Substitutions in an antibody Fv against a RelE/StbE family toxin

The target is an addiction module toxin of the RelE/StbE family, from Chloroflexota.

Target sequence: MTYRLKLTRQARAEIDTLPGNMRQRIRRTIAQLAENPRPDNAKALRGELRGYYRVRIEAYRIIYTVDDDVVVVEVVRVAKRSPRTYDHL

Starting Fv, numbered sequentially along each chain: VH: EVKLEESGGGLVQPGGSMKLSCATSGFTFSKMWMDWVRQSPEKGLEWVAEITPSSTRTATYYAESVKGRFTISRDDSKRRVYLQMNTLRAEDTGIYYCTGFRSFNNDVRYWGQGTLVTVSA VL: DVVMTQTPLSLPVSLGNQASISCRSSQSLQLLKGKTLLHWYLQKPGQSPKLLIYKASNRFSGVPDRFSGSGSGTDFTLKISRVEAEDLGVYFCSQSLELPDTFGSGTKLEIK

The predicted pose of the binder on its target:
């Protein structure tokens, strides 16, 4: 089952401003989530981030949701790992 | 204090061109997301274009109604945002606001006072 | 695109009375737990829109506490507990979850 991909406004801008090869790798990783939204290296987040998943690629984290009822993966953040990745917004 | 001041509006014929400018102060411009939003009686408030901060790479986004005709740009040395408008149509008539925010999806969008663009034969 | 529907379009009110404005979105604006990308603006006559409420319920700096926002998911309300003359103008809701940013058609608050 192939999920439809959506990007939030923030996630789209975060991806589009990445350096060239990292941008392409992130896009490829996100595309793979459409085929498998819960890969073995994904982590279901807890606490205030409950309901979100994370995959890592090098220094970056892709934070997303999965809605199995409407068959959608929505990428909400693509952020470099730092103390601020999970800061309040 | 954050200030956004638009200029360059006026009367133009259909098919014509116009360039809007927005002077900014009171924030670190290179870290700002900058947008244009327009307002007309018929369509209300309508997002037009966005340009991302210039930190590593700049990206631009456009409403479908203006793609291919409008170009947003920024000059960080002058702390200015521009909107080049080509092939203008009557439906582009409205007040154009320069807007910006420091933190994406966080809390605060600042607005200029607007500049009137009238597209009429 | 996310459609934002405001009601009413015109809201006459007596000074000192409560006003209530509704905004509905065509999809959930909930992004993170406790975060909802719905905002309220006031446009006074001859002025640009100014932020009142961000993320559904947070008052912007300097906004009086008689303004309150509530709601989640797709249904949102702005309340003014005691309307003053300075509150008159057009109120807009907007969403910032997905581009294009979209706005409600506005609610004109006016004296009865």
């Amino acid at each position: 089952m192939t999920y439809r991909l959506k990007l939030t406004r923030q996630a789209r801008a975060e991806i589009d401003t990445l350096p060239g090869n990292m941008r392409q790798r992130i896009r490829r990783t996100i595309a793979q989530l459409a085929e498998n939204p819960r890969p073995d290296n994904a982590k279901a987040l807890r606490g205030e981030l409950r309901g979100y998943y994370r995959v890592r690629i090098e220094a970056y984290r892709i934070i997303y949701t999965v809605d199995d009822d409407v068959v959608v993966v929505e990428v909400v953040r693509v952020a470099k790992r730092s103390p601020r990745t999970y800061d309040h917004l | 204090e954050v200030k956004l001041e638009e200029s360059g509006g006026g009367l133009v014929q259909p098919g014509g061109s116009m360039k809007l400018s927005c002077a900014t102060s009171g924030f670190t411009f290179s870290k700002m997301w900058m947008d244009w939003v327009r307002q007309s009686p018929e369509k209300g408030l309508e997002w037009v274009a966005e340009i991302t901060p210039s930190s590593t790479r700049t990206a631009t986004y456009y409403a479908e109604s203006v793609k291919g005709r409008f170009t947003i740009s920024r000059d960080d040395s002058k702390r200015r945002v521009y909107l080049q408008m080509n092939t203008l149509r009557a439906e582009d008539t409205g007040i154009y606001y320069c807007t910006g925010f420091r933190s994406f999806n966080n809390d605060v969008r600042y607005w200029g006072q607007g500049t009137l663009v009238t597209v009429s034969a | 695109d996310v459609v934002m529907t405001q009601t009413p379009l015109s809201l006459p009110v007596s000074l000192g009375n409560q006003a209530s404005i509704s905004c509905r979105s065509s999809q959930s604006l909930q992004l993170l737990k406790g975060k909802t990308l719905l905002h309220w603006y006031l446009q006074k006559p001859g002025q640009s829109p100014k932020l009142l409420i961000y993320k559904a319920s947070n008052r912007f700096s300097g906004v009086p506490d008689r303004f309150s926002g509530s709601g989640s998911g797709t249904d949102f309300t702005l309340k003014i507990s005691r309307v003053e003359a300075e509150d008159l103008g057009v109120y807009f809701c907007s969403q910032s979850l997905e581009l294009p940013d979209t706005f409600g058609s506005g609610t004109k608050l006016e004296i009865k």

All structures and binding effects described here are computed predictions, not laboratory measurements.

The first step combines VH F104R in CDR-H3 with VL K35Y in CDR-L1. Predicted affinity comes out behind that of the reference, meaning the best design so far, here the starting Fv. VH F104 originally rests on target R9 and Q10, and VL K35 on target L89, but the variant cannot be placed reliably. An arginine beside target R9 may be repelled, though either substitution could be responsible. Neither is kept.

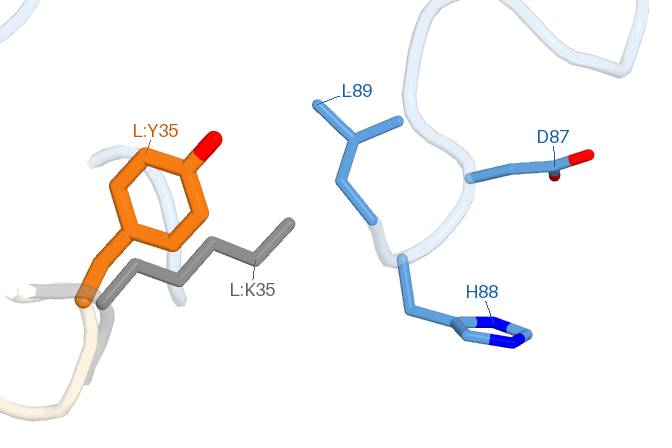
VL K35Y laid onto the earlier pose, with the old side chain gray, the new one orange, and target D87, H88 and L89 blue. Each close-up shows one of several predicted models, with close polar atoms joined by dashes; only those that persist from model to model count as bonds in the text.

Next come VH T56D in CDR-H2 and VL L97Y in CDR-L3. The binder bearing them outperforms the reference in the prediction. VL L97 lies against target T8 and shares a main-chain hydrogen bond with target R9, whereas the tyrosine hydrogen-bonds to target K6. VH 56 stays peripheral, grazing target Y60 instead of T17. The whole pose shifts: VH R57 bonds to the backbone of target L18 and VH S103 to target Q10, while VL E98 loses its salt bridge to target K6. The gain may come from this reseating, and cannot be assigned to one substitution. Both enter the reference.

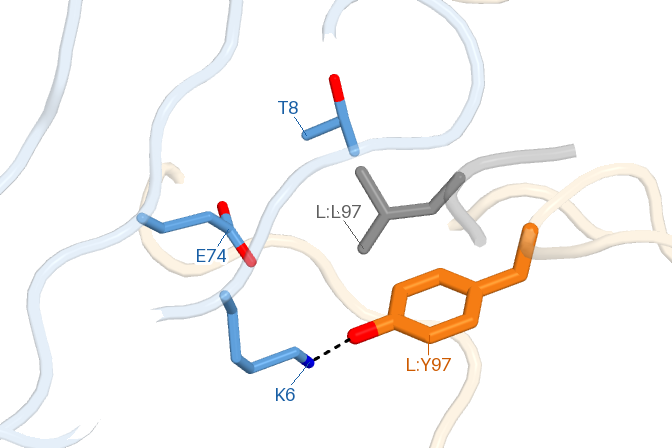
VL L97Y with target K6, T8 and E74.

VL L32V, in CDR-L1, seems from the modelling to be unfavorable to binding. The leucine spans target strand residues T65, D67 and E74. Valine keeps its backbone hydrogen bond to target E74 but no longer reaches D67, and across the interface VH S103 loses target Q10 and H88. The longer side chain probably covers this surface better, and it stays.

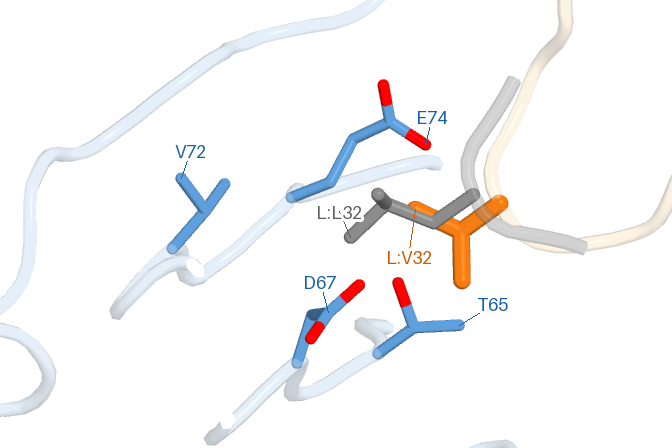
VL L32V with target T65, D67, V72 and E74.

After VH T52V in CDR-H2 and VH F104Y, predicted binding is on par with the reference. The threonine sits against target T17, while valine only brushes target A13 and T17. Tyrosine lies on target R9 and Q10 just as phenylalanine does, its hydroxyl apparently finding no partner. The reference is unchanged.

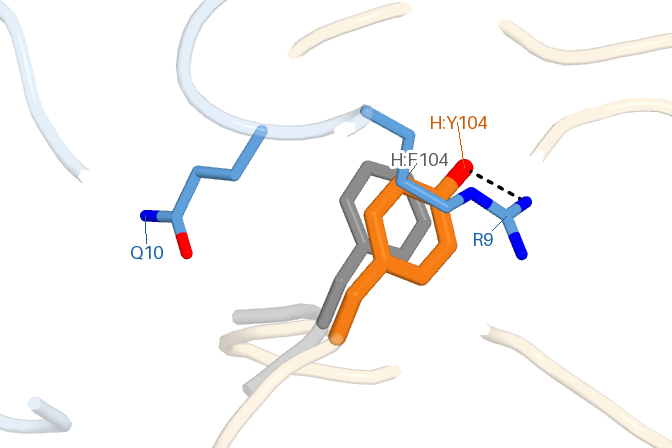
VH F104Y with target R9 and Q10.

With VH T58Y in CDR-H2 and VH F104W, computed affinity falls far behind the reference. VH T58 only skims target T17 beforehand, and VH F104 meets target R9 and Q10. No dependable pose emerges for the variant. Both substitutions add bulk, so crowding at either site is plausible, and both are dropped.

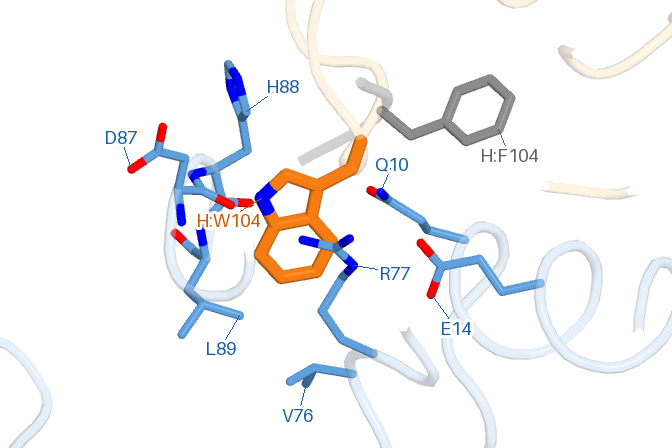
VH F104W laid onto the earlier pose, among target residues including Q10, E14, R77 and H88.

The binder bearing VL S96N and VL L99E, both in CDR-L3, is predicted to underperform the reference by a wide margin. Both original residues engage target R9, the serine through its backbone and the leucine through packing. A glutamate might look well suited to an arginine, yet the variant has no trustworthy pose. Opposite charge may be a poor replacement for nonpolar contact here, although this step cannot separate the two substitutions.

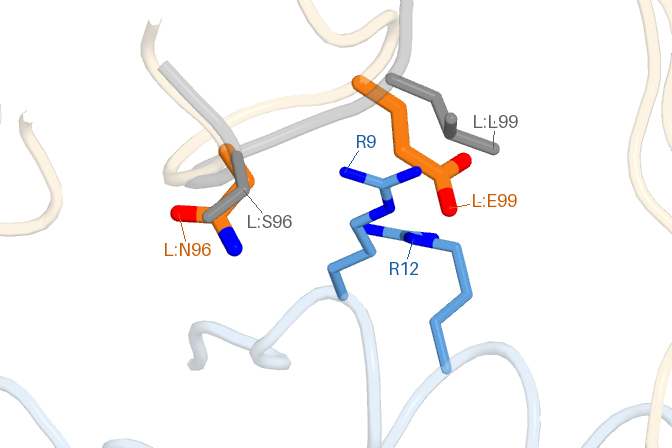
VL L99E and VL S96N laid onto the earlier pose, beside target R9 and R12.

VH T58L with VL L99N appears strongly unfavorable to modelled binding. The pair replaces a threonine at the fringe of target T17 and the leucine against target R9, and the binder's placement becomes uncertain. Asparagine is neutral, so if VL 99 is the cause, lost hydrophobic packing is a likelier common thread than added charge. VH T58 has also now been replaced in two heavy losses.

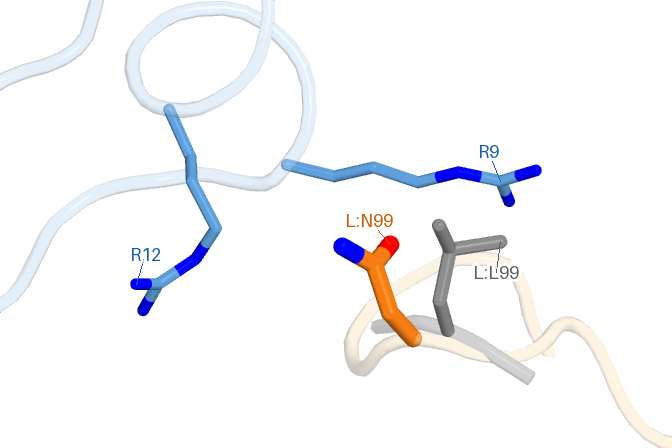
VL L99N laid onto the earlier pose, beside target R9 and R12.

After VL K35A and VL L99D, predicted binding is far worse than that of the reference. Alanine cannot supply the lysine's hydrogen bond to the backbone of target L89, and aspartate puts a short, charged group where leucine meets target R9. Again there is no reliable pose to inspect. Three polar replacements of VL L99 have fared badly with three different partners, which suggests that its nonpolar character matters. None is carried forward.

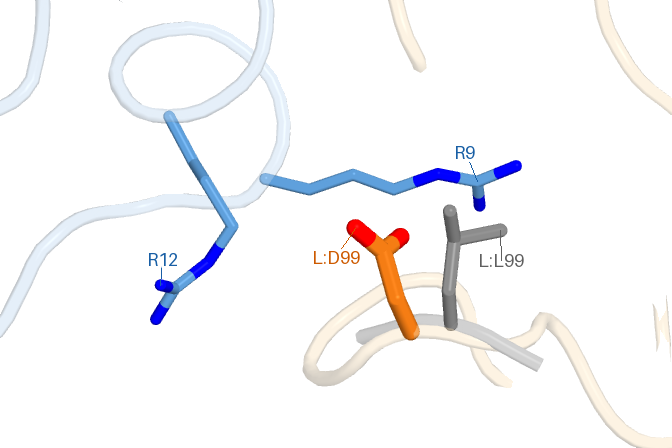
VL L99D laid onto the earlier pose, beside target R9 and R12.

The next step makes VH S103G and VH F104G in CDR-H3, and expected affinity comes out even with the reference. VH 103 gives up a hydrogen bond to target Q10 and contact with target H88, while VH 104 now hardly reaches target R9 and Q10. Other residues may compensate, since VH W33 and VH N106 settle against target R9, and VH R57 against target P19. The aromatic ring looks dispensable, but the glycines are not adopted.

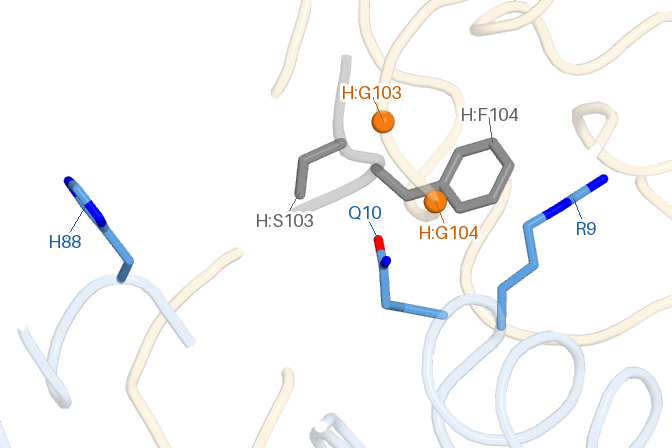
VH F104G and VH S103G with target R9, Q10 and H88.

The binder bearing VL S96N and VL Y97H is predicted to perform like the reference, which stays. The backbone hydrogen bond from VL 96 to target R9 and the bond from VL 97 to target K6 both go, leaving each new residue in glancing contact with R9. A new bond from VH N106 to the backbone of target H88 may offset this. That VL S96N is tolerated here points to VL L99E as the main problem in their earlier pairing.

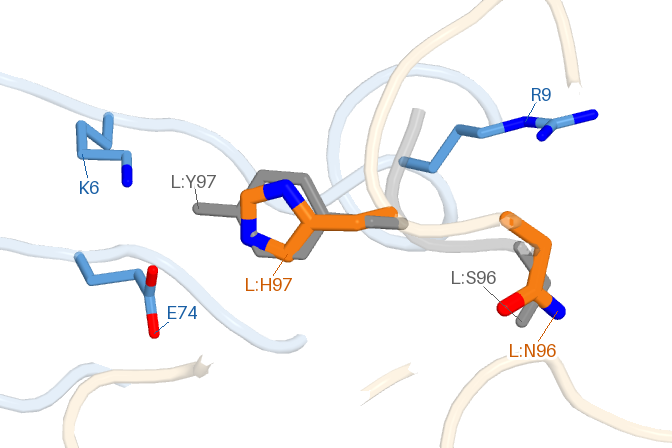
VL Y97H and VL S96N with target K6, R9 and E74.

VH F104H together with VL D101Y, in CDR-L3, seems inconsequential for computed binding. Histidine keeps the contacts with target R9 and Q10. At VL 101, a salt bridge to target R9 gives way to tyrosine packing, and VH D35 loses its bridge to the same arginine. Aromatic rings can sit favorably against arginine, which may explain why losing two ion pairs has no net cost. Neither substitution is retained.

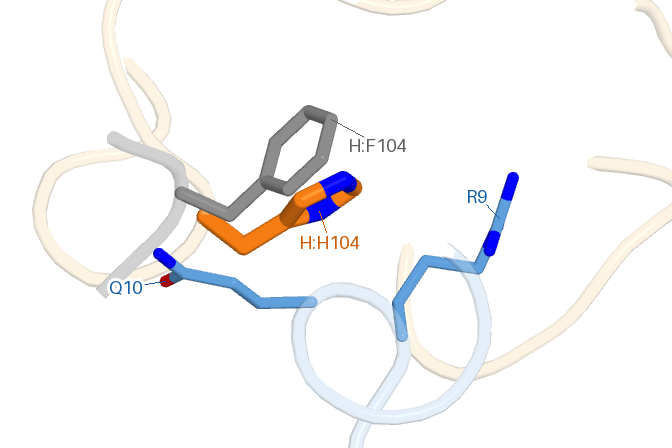
VH F104H with target R9 and Q10.

After VH D56P and VL Y97S, modelled binding is worse than that of the reference. The aspartate only grazes target Y60, while the tyrosine hydrogen-bonds to target K6, and the variant cannot be positioned with confidence. Serine may be too small for a site that accepts tyrosine or histidine, or proline may distort CDR-H2. The pair is discarded.

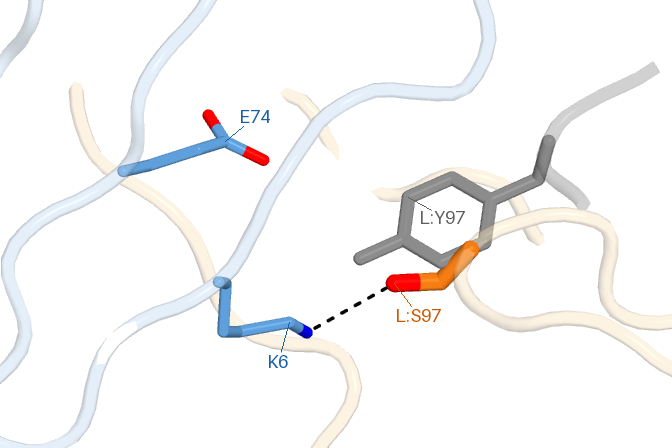
VL Y97S with target K6 and E74.

For VL K33Q, in CDR-L1, predicted affinity comes out level with the reference. Glutamine lies along target Y52 and T65 as lysine does, and its hydrogen bond moves from the backbone of target R50 to that of G51. A long side chain with a donor at its tip seems sufficient without the positive charge. The reference keeps its lysine.

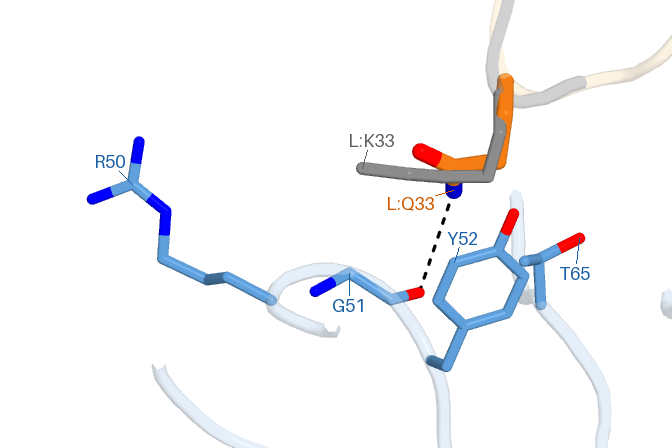
VL K33Q with target R50, G51, Y52 and T65.

The binder bearing VH F104L alone is predicted to outperform the reference by a large margin. Leucine preserves the packing against target R9 and Q10, and its backbone now hydrogen-bonds to Q10. Next door, VH N105 gains a bond to target T8, and VH W33 reaches target E14. These gains apparently outweigh VH Y61 losing its packing against target D16 and VH K31 approaching the like-charged target R84. Leucine may let the loop settle in a way that rings do not, while retaining packing that glycine lacks. This variant becomes the reference.

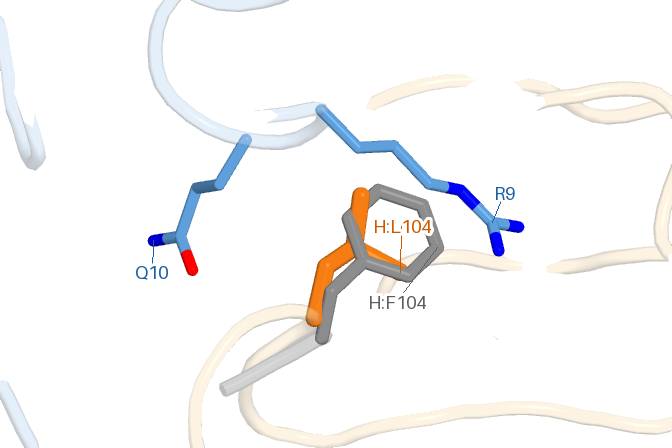
VH F104L with target R9 and Q10.

Placed in this reference, VH R102D and VH N105D in CDR-H3 appear favorable to predicted binding. VH 102 has no persistent target contact before or after. VH 105 trades hydrogen bonds with target T8, Q10 and the V76 backbone for one with target H88. Elsewhere VH W33 moves from target E14 to R9, VH T52 moves from target T17 to A13, VH A59 meets target D16, and VH D56 loses a salt bridge to target K80. These exchanges do not obviously explain the gain, though a more acidic loop may suit so arginine-rich a site. Both substitutions are carried forward, their separate shares unknown.

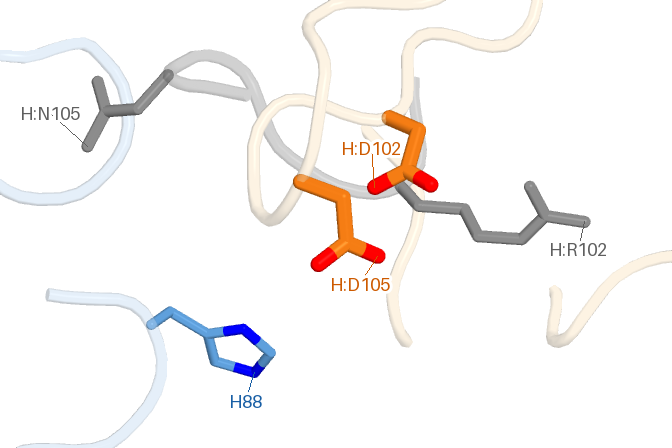
VH N105D and VH R102D with target H88, the old binder laid onto the new pose.

After VH D105G and VL L31I in CDR-L1, computed binding is far worse than that of the reference. Glycine removes the aspartate's charge and its bond to target H88, although the VH L104 backbone picks up that histidine. VL L31 touches both target K6 and E74, whereas isoleucine keeps only E74, and neighboring VL L32 loses its backbone bond to that glutamate. Either loop could account for the loss, and neither change is kept.

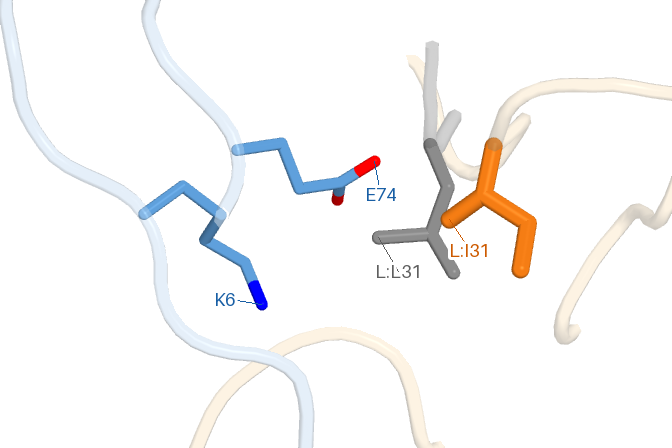
VL L31I with target K6 and E74.

With VH R57K in CDR-H2 and VL L99I, predicted affinity comes out behind the reference. The arginine lies across target T17 and P19, while lysine keeps only T17 and brings its charge near target R23. VL L99 by now rests on target R12, and so does isoleucine. The contacts therefore cast more suspicion on the lysine, without isolating it. The reference stands.

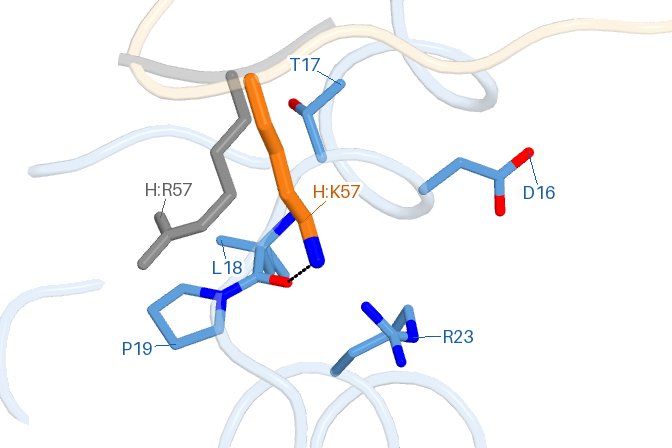
VH R57K with target D16, T17, L18, P19 and R23.

The binder bearing VL S96I is predicted to fall far short of the reference. The backbone hydrogen bond to target R9 dwindles to a light touch. Packing is also lost between VH S103 and target R9, VH R57 and target P19, and VL K33 and target T65, and new links from VL Q27 and VL E98 to target K6 do not rescue it. Asparagine at VL 96 loses the same hydrogen bond without net penalty alongside VL Y97H, so the likelier trouble is a branched, nonpolar side chain disturbing the fit around R9.

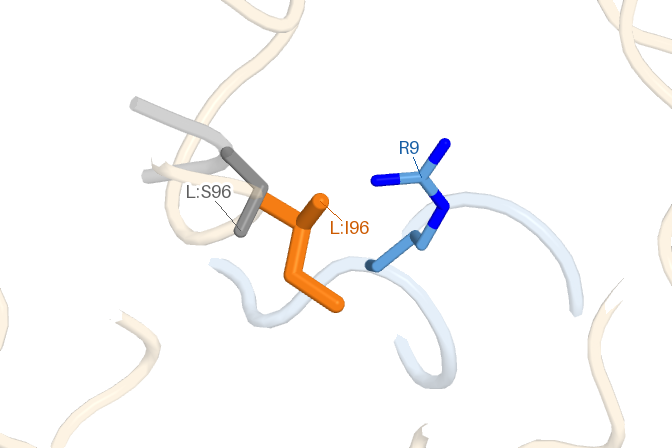
VL S96I with target R9.

The best design overall is thus the reference carrying VH T56D, R102D, F104L and N105D with VL L97Y. It is predicted to bind far better than the starting Fv, and its interface is modelled with confidence.

Final design: VH: EVKLEESGGGLVQPGGSMKLSCATSGFTFSKMWMDWVRQSPEKGLEWVAEITPSSDRTATYYAESVKGRFTISRDDSKRRVYLQMNTLRAEDTGIYYCTGFDSLDNDVRYWGQGTLVTVSA VL: DVVMTQTPLSLPVSLGNQASISCRSSQSLQLLKGKTLLHWYLQKPGQSPKLLIYKASNRFSGVPDRFSGSGSGTDFTLKISRVEAEDLGVYFCSQSYELPDTFGSGTKLEIK

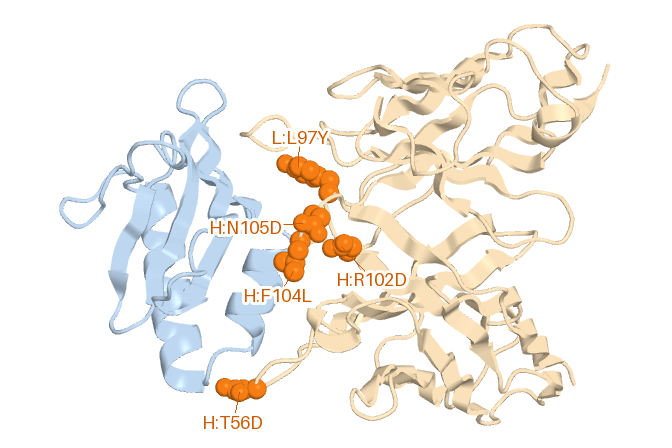
The whole final complex, with the target pale blue, the binder pale orange, and side chains that differ from the start as orange spheres.

The predictions favor a binder that surrounds target R9 with both acidic groups and packing surfaces. VH E50 and VL D101 form salt bridges to it, VH W33, F101 and S103 lie against it, and the VL S96 backbone adds a hydrogen bond. The clearest preference is for leucine at VH 104, which ends up against target Q10 and H88, in a CDR-H3 made more acidic by the paired aspartates at VH 102 and 105. Along the target's strands, the predictions favor leucines at VL 31 and 32, a long hydrogen-bond donor at VL 33, and tyrosine at VL 97 beside target K6, a gain seen together with VH T56D. Along the target's helix and the loop after it, they favor leucine at VL 99 against R12 and arginine at VH 57 across T17 and P19.

The substitutions most directly disfavored are isoleucine at VL 96 and, less severely, valine at VL 32. On the weaker evidence of paired changes, the predictions also argue against polar or acidic residues at VL 99, arginine or tryptophan at VH 104, larger residues at VH 58, and the removal of VL K35 or VH D105.